# Side-chain changes in a nanobody directed at an IS110 family transposase

A phenylalanine, flanked by arginines on a β-strand, is the only aromatic residue of the site examined here. The target is an IS110 family transposase from Rhodobacterales, possibly a single domain of it, and the binder is a nanobody of 125 residues.

Target sequence: MNTVSPERVIGIDVSRDWLDIHCLPGGERFRLPNAPEGHAQAVTMARRQGALVCFEATGGQEWRLWAALDAAEIVTRQLPPAQIKAFAASRGTRAKTDRIDAELIARFMVFRPDAGRSHPAGKVRGLRA

Starting nanobody: QVQLVETGGGLVQAGGSLRLSCAASGRTSRLNAMAWFRQAPGTEREFVALINRGGSTEYADSVKGRFVISRDNDKNMAYLQMNSLKSEDTAIYYCGANYLSGDPPLTSEDYYLYWGQGTQVTVSS

Backbone model:
């Protein structure tokens, strides 16, 4: 399978209250609330840019955002934190914390374009279609 | 879930003034930027001015020194004071709003999620 690096990527660092956003290749940085209004804006941004949206697995904080993106048919990838941390270590970058940020998430997606998982509901919809 | 309604448009002679208002209603507590864009016949919608929730402003070069944007966060209102109006200012003026904070300045229409229906400003000679 030929996996082509995405031309536009939106990396999102999801926390309880906030979505921190890093857009590639342009490098723009934004913040949105982790709430329905912020999810709606994230969908609009991704659609207008034609961007793939990626974020790390957080065990739940990303689930509502992910569902909103999938319902809008935005291409998404949930990325494994361990691989992102390994990517950061291989670059020689060190944060004062072990926290993964939105830029790192976006750059990892560009580095590993076949990484991550698609939304499970998208698979079910495809079977019924 | 935000509705925007513009008021204050009309016909004015060149050199005159108008004040536009934009009222936001609905789930407004997390809105960040409010902005004015305008569109003349046969042109693309162009940025005029923005103000974020903290009061920082940006202006298009064509209106600097003549237009002043301001905001009342308690009333969910944004205002555009337009002075020294020129025929080139004739356009439909649209209010936009979003939830984004960030860098660079939010001057592209692509950054705005909600829009009003617009108010006509006509500047006669």
């Amino acid at each position: 399978m030929n996996t082509v690096s995405p031309e536009r990527v939106i990396g999102i660092d999801v926390s309880r209250d906030w979505l921190d956003i890093h857009c590639l290749p342009g490098g723009e940085r934004f913040r949105l609330p982790n709430a329905p209004e912020g999810h709606a804006q994230a969908v609009t941004m991704a659609r207008r840019q034609g961007a793939l949206v990626c974020f790390e697995a957080t065990g739940g904080q990303e689930w509502r955002l992910w569902a909103a993106l999938d319902a809008a048919e935005i291409v998404t990838r949930q990325l494994p934190p361990a691989q992102i941390k390994a990517f950061a270590a291989s670059r020689g970058t060190r944060a004062k914390t072990d926290r993964i940020d939105a830029e790192l998430i976006a750059r990892f997606m560009v580095f590993r374009p076949d990484a991550g998982r698609s939304h499970p509901a998208g698979k079910v919809r495809g079977l019924r279609a | 879930q935000v509705q925007l309604v513009e008021t204050g448009g009309g016909l004015v002679q060149a050199g005159g003034s108008l004040r536009l208002s934009c009222a936001a209603s609905g789930r407004t507590s997390r809105l960040n930027a409010m902005a004015w864009f305008r569109q003349a016949p046969g042109t693309e919608r162009e940025f005029v001015a923005l103000i974020n929730r903290g009061g920082s402003t940006e202006y298009a070069d064509s209106v600097k020194g003549r237009f002043v944007i301001s905001r009342d966060n308690d009333k969910n209102m944004a205002y555009l004071q337009m002075n020294s109006l020129k025929s080139e200012d004739t356009a439909i003026y649209y209010c936009g709003a979003n939830y984004l904070s960030g860098d660079p300045p939010l001057t592209s229409e692509d950054y705005y999620l909600y829009w009003g229906q617009g108010t006509q400003v006509t500047v006669s000679s």

Numbering is sequential along each chain and follows no antibody scheme. The phenylalanine is the target's Phe30, on a strand spanning Glu28 to Pro33, beside a helix bearing Glu37, Gln41, Thr44, Met45 and Arg48. The nanobody meets both mainly through its CDR3 loop.

All structures and changes in binding described here are predicted, not measured. Each variant is built on, and compared with, the running best, initially the starting nanobody.

## 1. Position 106

The first variant has proline in place of the binder's Leu106, which rests against the target's Phe30. Binding is expected to stay about the same, and leucine is kept. Proline makes no lasting contact, while the binder's Tyr111 gains one with the target's Met45. Either the leucine contributes little or this gain offsets its loss.

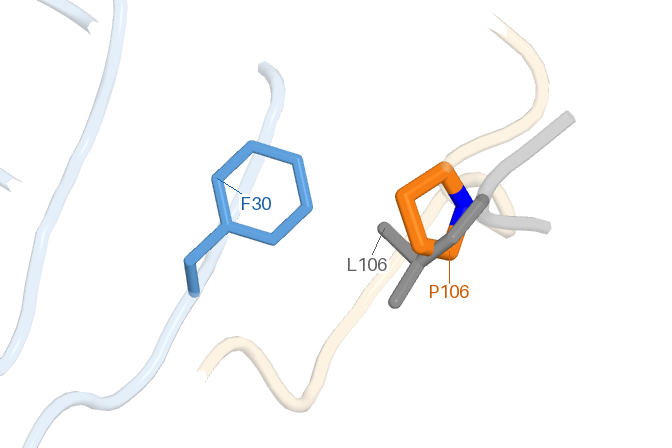
Proline in place of Leu106 near Phe30, with the old side chain gray, the new one orange and target residues blue. The close-ups each come from a single predicted structure, whose polar contacts are dashed; some don't hold up in repeat predictions, and the text doesn't count them.

## 2. Position 110

Here the binder carries tyrosine in place of Asp110, which lies against the target's Arg48 and forms a backbone hydrogen bond with it. The change is expected to hurt and is dropped. Tyrosine still touches Arg48 but lacks the hydrogen bond, perhaps because its bulky ring fits poorly there.

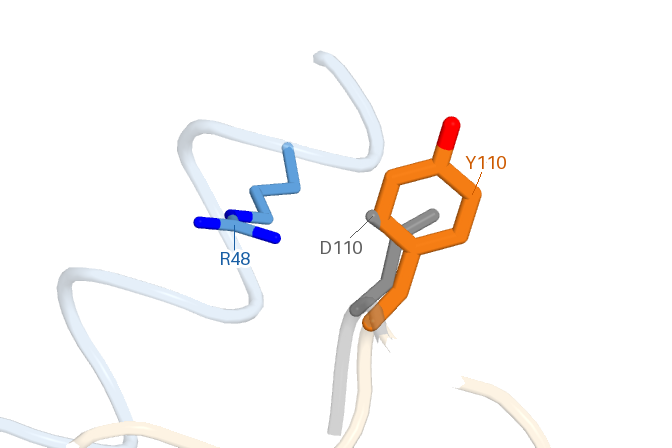
Tyrosine in place of Asp110, with the target's Arg48.

## 3. Position 100

The binder's Leu100 nestles among the target's Phe30, Leu32, Gln41 and Met45. Alanine in place of this leucine is expected to hurt greatly. The complex can no longer be modelled with confidence, and leucine stays. A methyl group probably leaves the largely hydrophobic space between strand and helix unfilled.

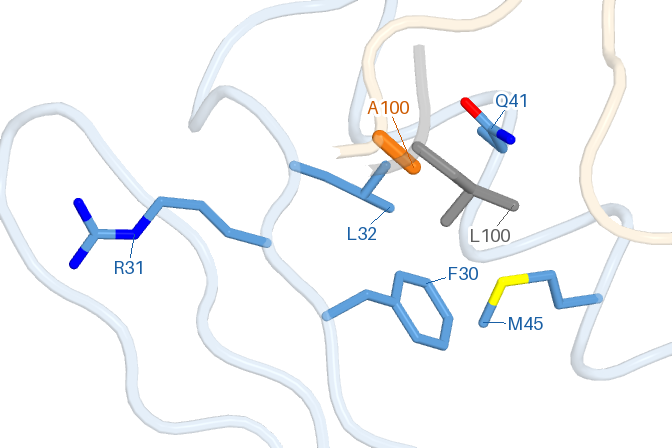
Alanine in place of Leu100, among the target's Phe30, Leu32, Gln41 and Met45.

## 4. Positions 99 and 111

This variant combines isoleucine in place of Tyr99 with asparagine in place of Tyr111. These binder tyrosines touch the target's Glu37 and Phe30, respectively, and each has a backbone hydrogen bond with its Gln41. Together the changes are expected to hurt severely, and both are discarded. No reliable binding geometry emerges. Losing the flat aromatic surfaces is a plausible cause, but the effects cannot be separated.

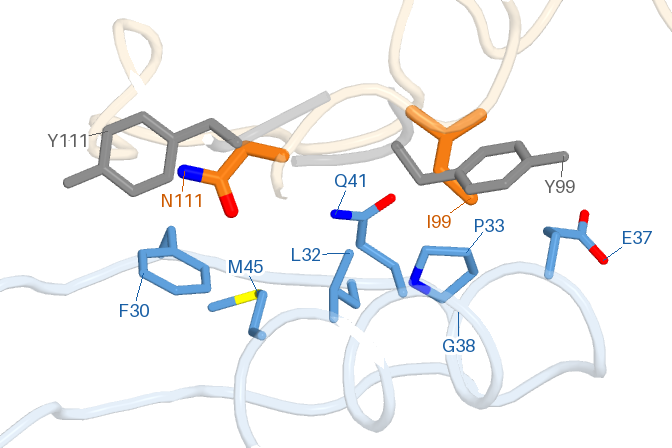
Isoleucine in place of Tyr99 and asparagine in place of Tyr111, near the target's Phe30, Glu37 and Gln41.

## 5. Position 104

The binder next receives isoleucine in place of Pro104, which sits against the target's Glu28. This is expected to hurt, so proline remains. Isoleucine only grazes the target's Arg29. Elsewhere, the binder's Leu106 leaves Phe30 and its Tyr111 reaches Met45. A branched hydrocarbon may suit these charged surroundings poorly, although the contacts do not settle the cause.

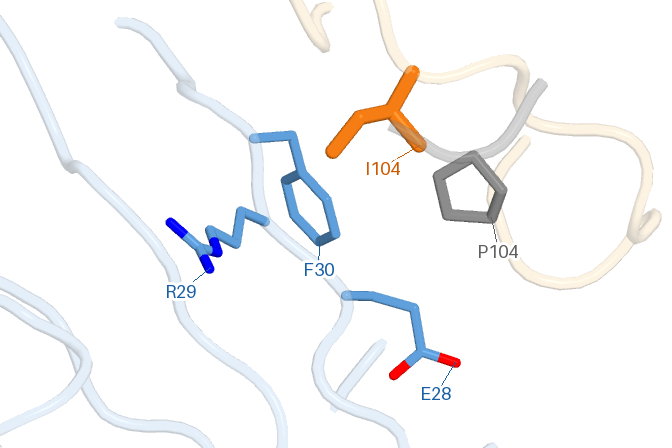
Isoleucine in place of Pro104, beside the target's Glu28, Arg29 and Phe30.

## 6. Positions 110 and 111

Serine in place of Asp110 is paired with histidine in place of Tyr111. The binder's aspartate meets the target's Arg48, and its tyrosine meets Phe30 and Gln41. The pair is expected to help, and this variant becomes the running best.

Serine keeps the backbone hydrogen bond with Arg48 without packing against it. Histidine preserves both the Phe30 contact and the backbone hydrogen bond with Gln41, as a smaller aromatic ring reasonably might. Neither residue adds a contact, so the gain is unexplained and cannot be assigned to either alone.

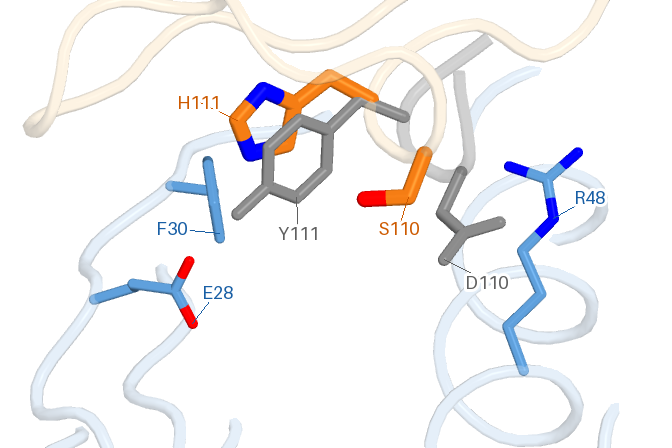
Serine in place of Asp110 and histidine in place of Tyr111, with the target's Glu28, Phe30 and Arg48.

## 7. Position 110

With glycine in place of Ser110, the binder changes a residue whose link to the target is a backbone hydrogen bond with Arg48. Little difference in binding is expected, and serine is retained. Glycine merely brushes Arg48, which suggests that the bond is dispensable and that tyrosine's earlier cost came from its bulk.

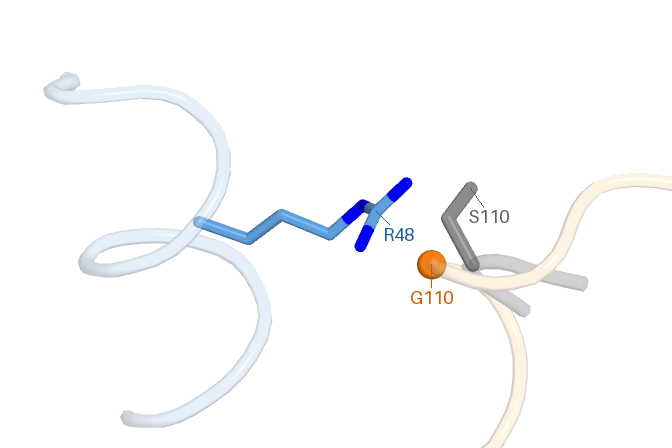
Glycine in place of Ser110, beside the target's Arg48.

## 8. Positions 110 and 113

This variant has leucine in place of Ser110 and serine in place of Leu113. The binder's Ser110 bonds with the target's Arg48, while its Leu113 lies on Gln41 and Thr44 of the same helix. The combination is expected to hurt badly and is set aside. The nanobody's placement becomes uncertain. Crowding at 110, lost packing at 113, or both could be responsible.

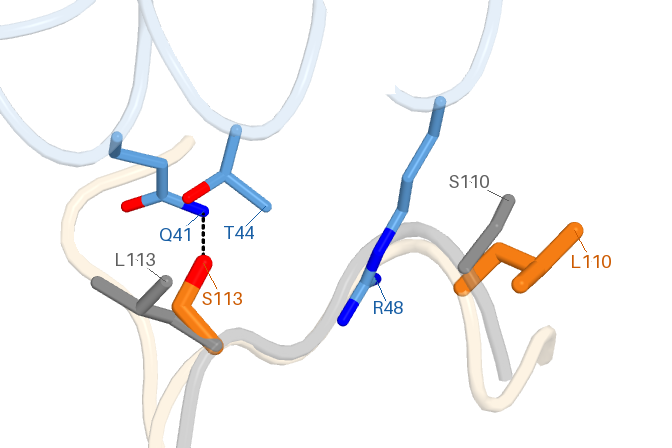
Leucine in place of Ser110 and serine in place of Leu113, with the target's Gln41, Thr44 and Arg48.

## 9. Position 112

The binder's Tyr112 also forms a backbone hydrogen bond with the target's Arg48. Glycine in place of Tyr112 is expected to hurt greatly, so tyrosine stays. No dependable model of the complex results. Since glycine retains the backbone atoms, the likelier explanation is that removing the ring and adding flexibility unsettles the loop.

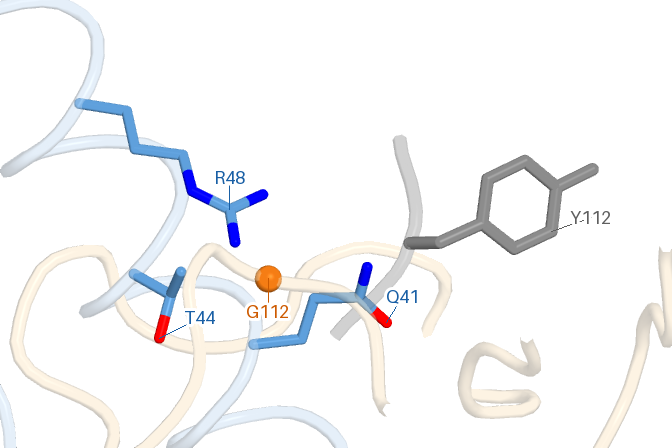
Glycine in place of Tyr112, laid onto the earlier design's pose, with the target's Gln41, Thr44 and Arg48.

## 10. Position 111

The next change is isoleucine in place of the binder's His111, which leans on the target's Phe30 and has a backbone hydrogen bond with Gln41. It is expected to hurt severely and is not adopted. The prediction yields no trustworthy arrangement of the proteins. As tyrosine and histidine are both accommodated, whereas isoleucine and the asparagine-containing pair are not, a flat ring probably matters more here than hydrophobicity.

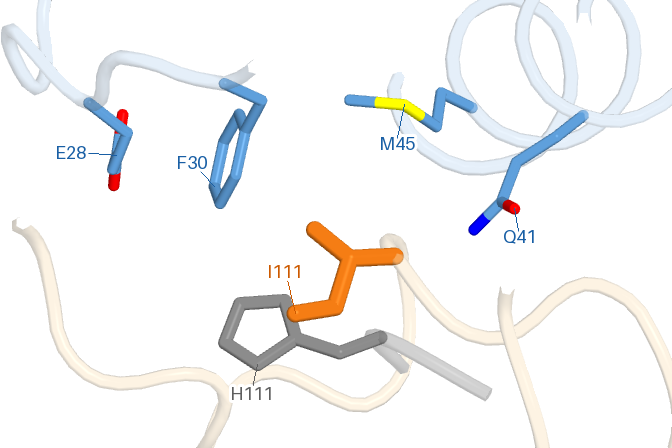
Isoleucine in place of His111, near the target's Phe30, Gln41 and Met45.

## 11. Position 103

This variant carries tyrosine in place of the binder's Asp103, which pairs backbone to backbone with the target's Arg29. Their salt bridge in the starting design is already absent from the running best. The change is expected neither to help nor to hurt appreciably, and aspartate is kept. Tyrosine makes the same hydrogen bond, consistent with a contact that depends little on the side chain.

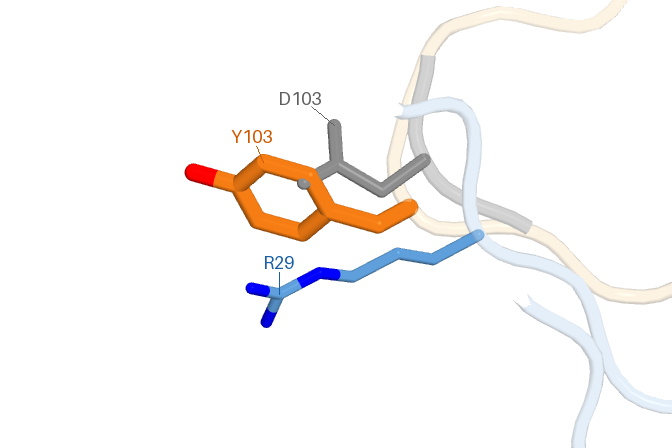
Tyrosine in place of Asp103, beside the target's Arg29.

## 12. Position 99

Phenylalanine in place of Tyr99 removes a hydroxyl from a binder residue that now touches the target's Pro33 and Glu37 and has a backbone hydrogen bond with Gln41. This is expected to hurt, and tyrosine remains. All those contacts persist, so they do not explain the result. The hydroxyl may simply suit the polar surface near Glu37.

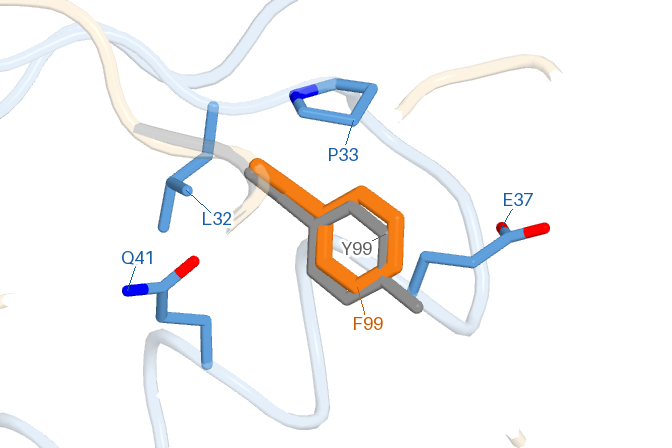
Phenylalanine in place of Tyr99, with the target's Pro33, Glu37 and Gln41.

## 13. Position 104

The binder now has lysine in place of Pro104, the residue resting on the target's Glu28. The change is expected to help greatly, and the variant becomes the running best.

Lysine makes no persistent contact, and the binder's Asp103 loses its backbone hydrogen bond with the target's Arg29, so direct contacts do not account for the gain. Longer-range attraction to Glu28, which neither proline nor isoleucine offers, is one possibility. Simply removing proline seems insufficient, since isoleucine does that too.

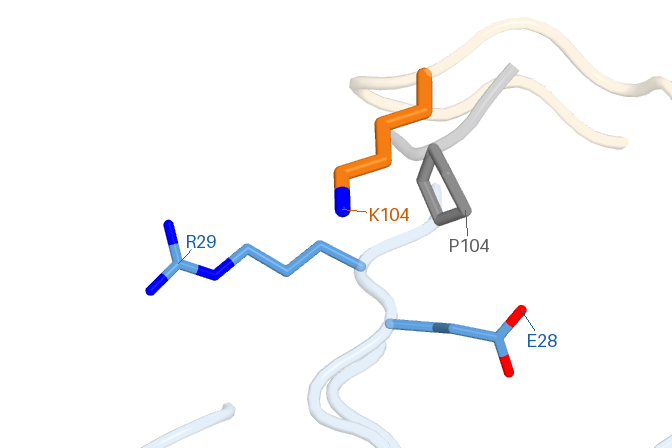
Lysine in place of Pro104, near the target's Glu28 and Arg29.

## 14. Position 27

In the running best, Arg27 of the binder's CDR1 forms a salt bridge with the target's Glu37. Isoleucine in place of Arg27 is expected to hurt, so arginine is retained. Isoleucine has no stable contact, and the binder's Arg30 also loses touch with the target's Ala35. The missing charge pair probably leaves CDR1 less firmly held.

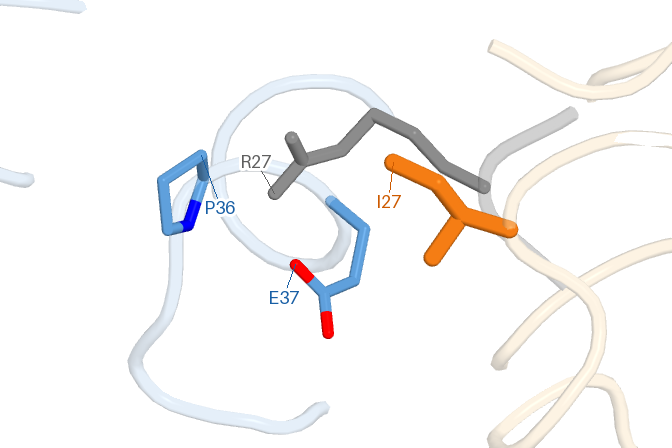
Isoleucine in place of Arg27, near the target's Pro36 and Glu37.

## 15. Positions 27 and 100

This variant joins tyrosine in place of Arg27 with tyrosine in place of Leu100. The binder's arginine pairs with the target's Glu37, while its leucine touches Phe30, Leu32 and Met45 and has a backbone hydrogen bond with Gln41. These changes are expected to hurt badly, and neither is kept. The complex is not confidently predicted. Tyrosine cannot form the salt bridge and may overfill the leucine's pocket, but the share of each is unknown.

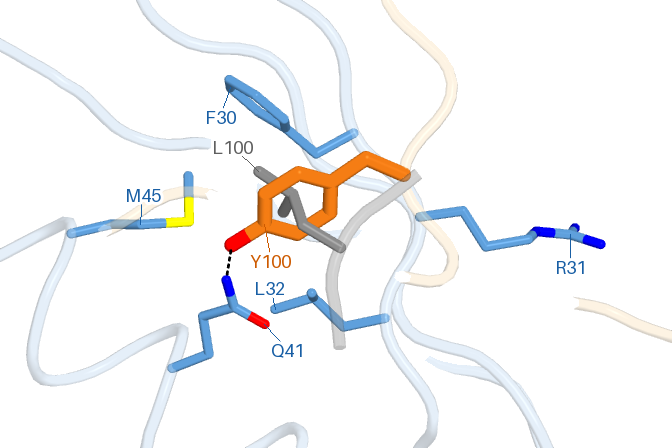
Tyrosine in place of Leu100, among the target's Phe30, Leu32, Gln41 and Met45.

## 16. Position 102

The binder's Gly102 lies in only glancing contact with the target's Arg29 and Phe30. Tyrosine in place of Gly102 is expected to hurt greatly, and glycine stays. The ring does lie against the target's Glu28, Arg29 and Phe30, with a hydrogen bond to Glu28, although the binder's Arg30 loses Ala35. The added contacts may come at the price of straining a loop that relies on glycine's compactness or backbone freedom.

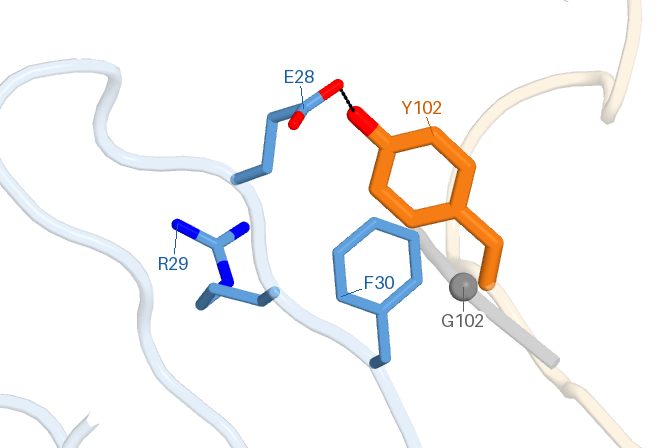
Tyrosine in place of Gly102, with the target's Glu28, Arg29 and Phe30.

## What the target wants from a binder

The best design overall is variant 13, which carries Lys104, Ser110 and His111. Its interface is modelled with confidence, and its predicted binding is much better than that of the starting nanobody.

Final sequence: QVQLVETGGGLVQAGGSLRLSCAASGRTSRLNAMAWFRQAPGTEREFVALINRGGSTEYADSVKGRFVISRDNDKNMAYLQMNSLKSEDTAIYYCGANYLSGDKPLTSESHYLYWGQGTQVTVSS

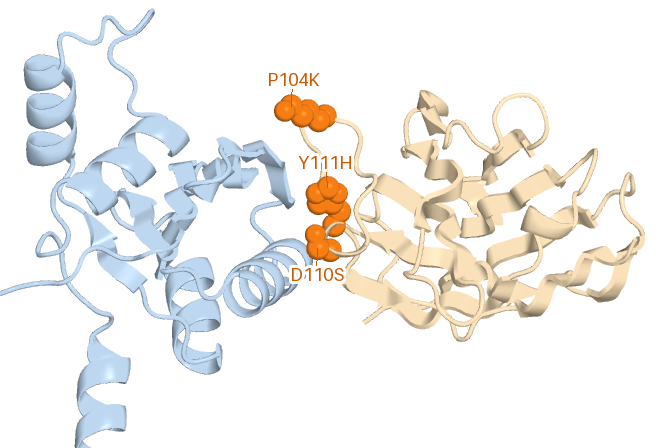
The final complex, with the target pale blue, the binder pale orange and the side chains that differ from the start as orange spheres.

The predictions favor a binder that spans the target's strand and helix. At the center, they favor leucine at binder position 100, among the target's Phe30, Leu32 and Met45, and a flat ring such as histidine at 111, against Phe30. Tyrosine is preferred at 99, beside Pro33 and Glu37, and is worth keeping at 112, near Arg48. The binder's Ser101 pairs with the backbone of the target's Arg31 and its Leu113 covers Gln41 and Thr44, though neither is tested alone.

At the edges, the predictions favor positive charge, with arginine at 27 facing the target's Glu37 and lysine at 104, although the reason for the latter remains uncertain. Small residues suit 102 and 110, while 103 and 106 tolerate the replacements tried. The changes to avoid are shrinking Leu100, stripping the ring from 111 or 112, removing the hydroxyl at 99, putting isoleucine at 27 or 104, and adding bulk at 102 or 110, even where it creates new contacts.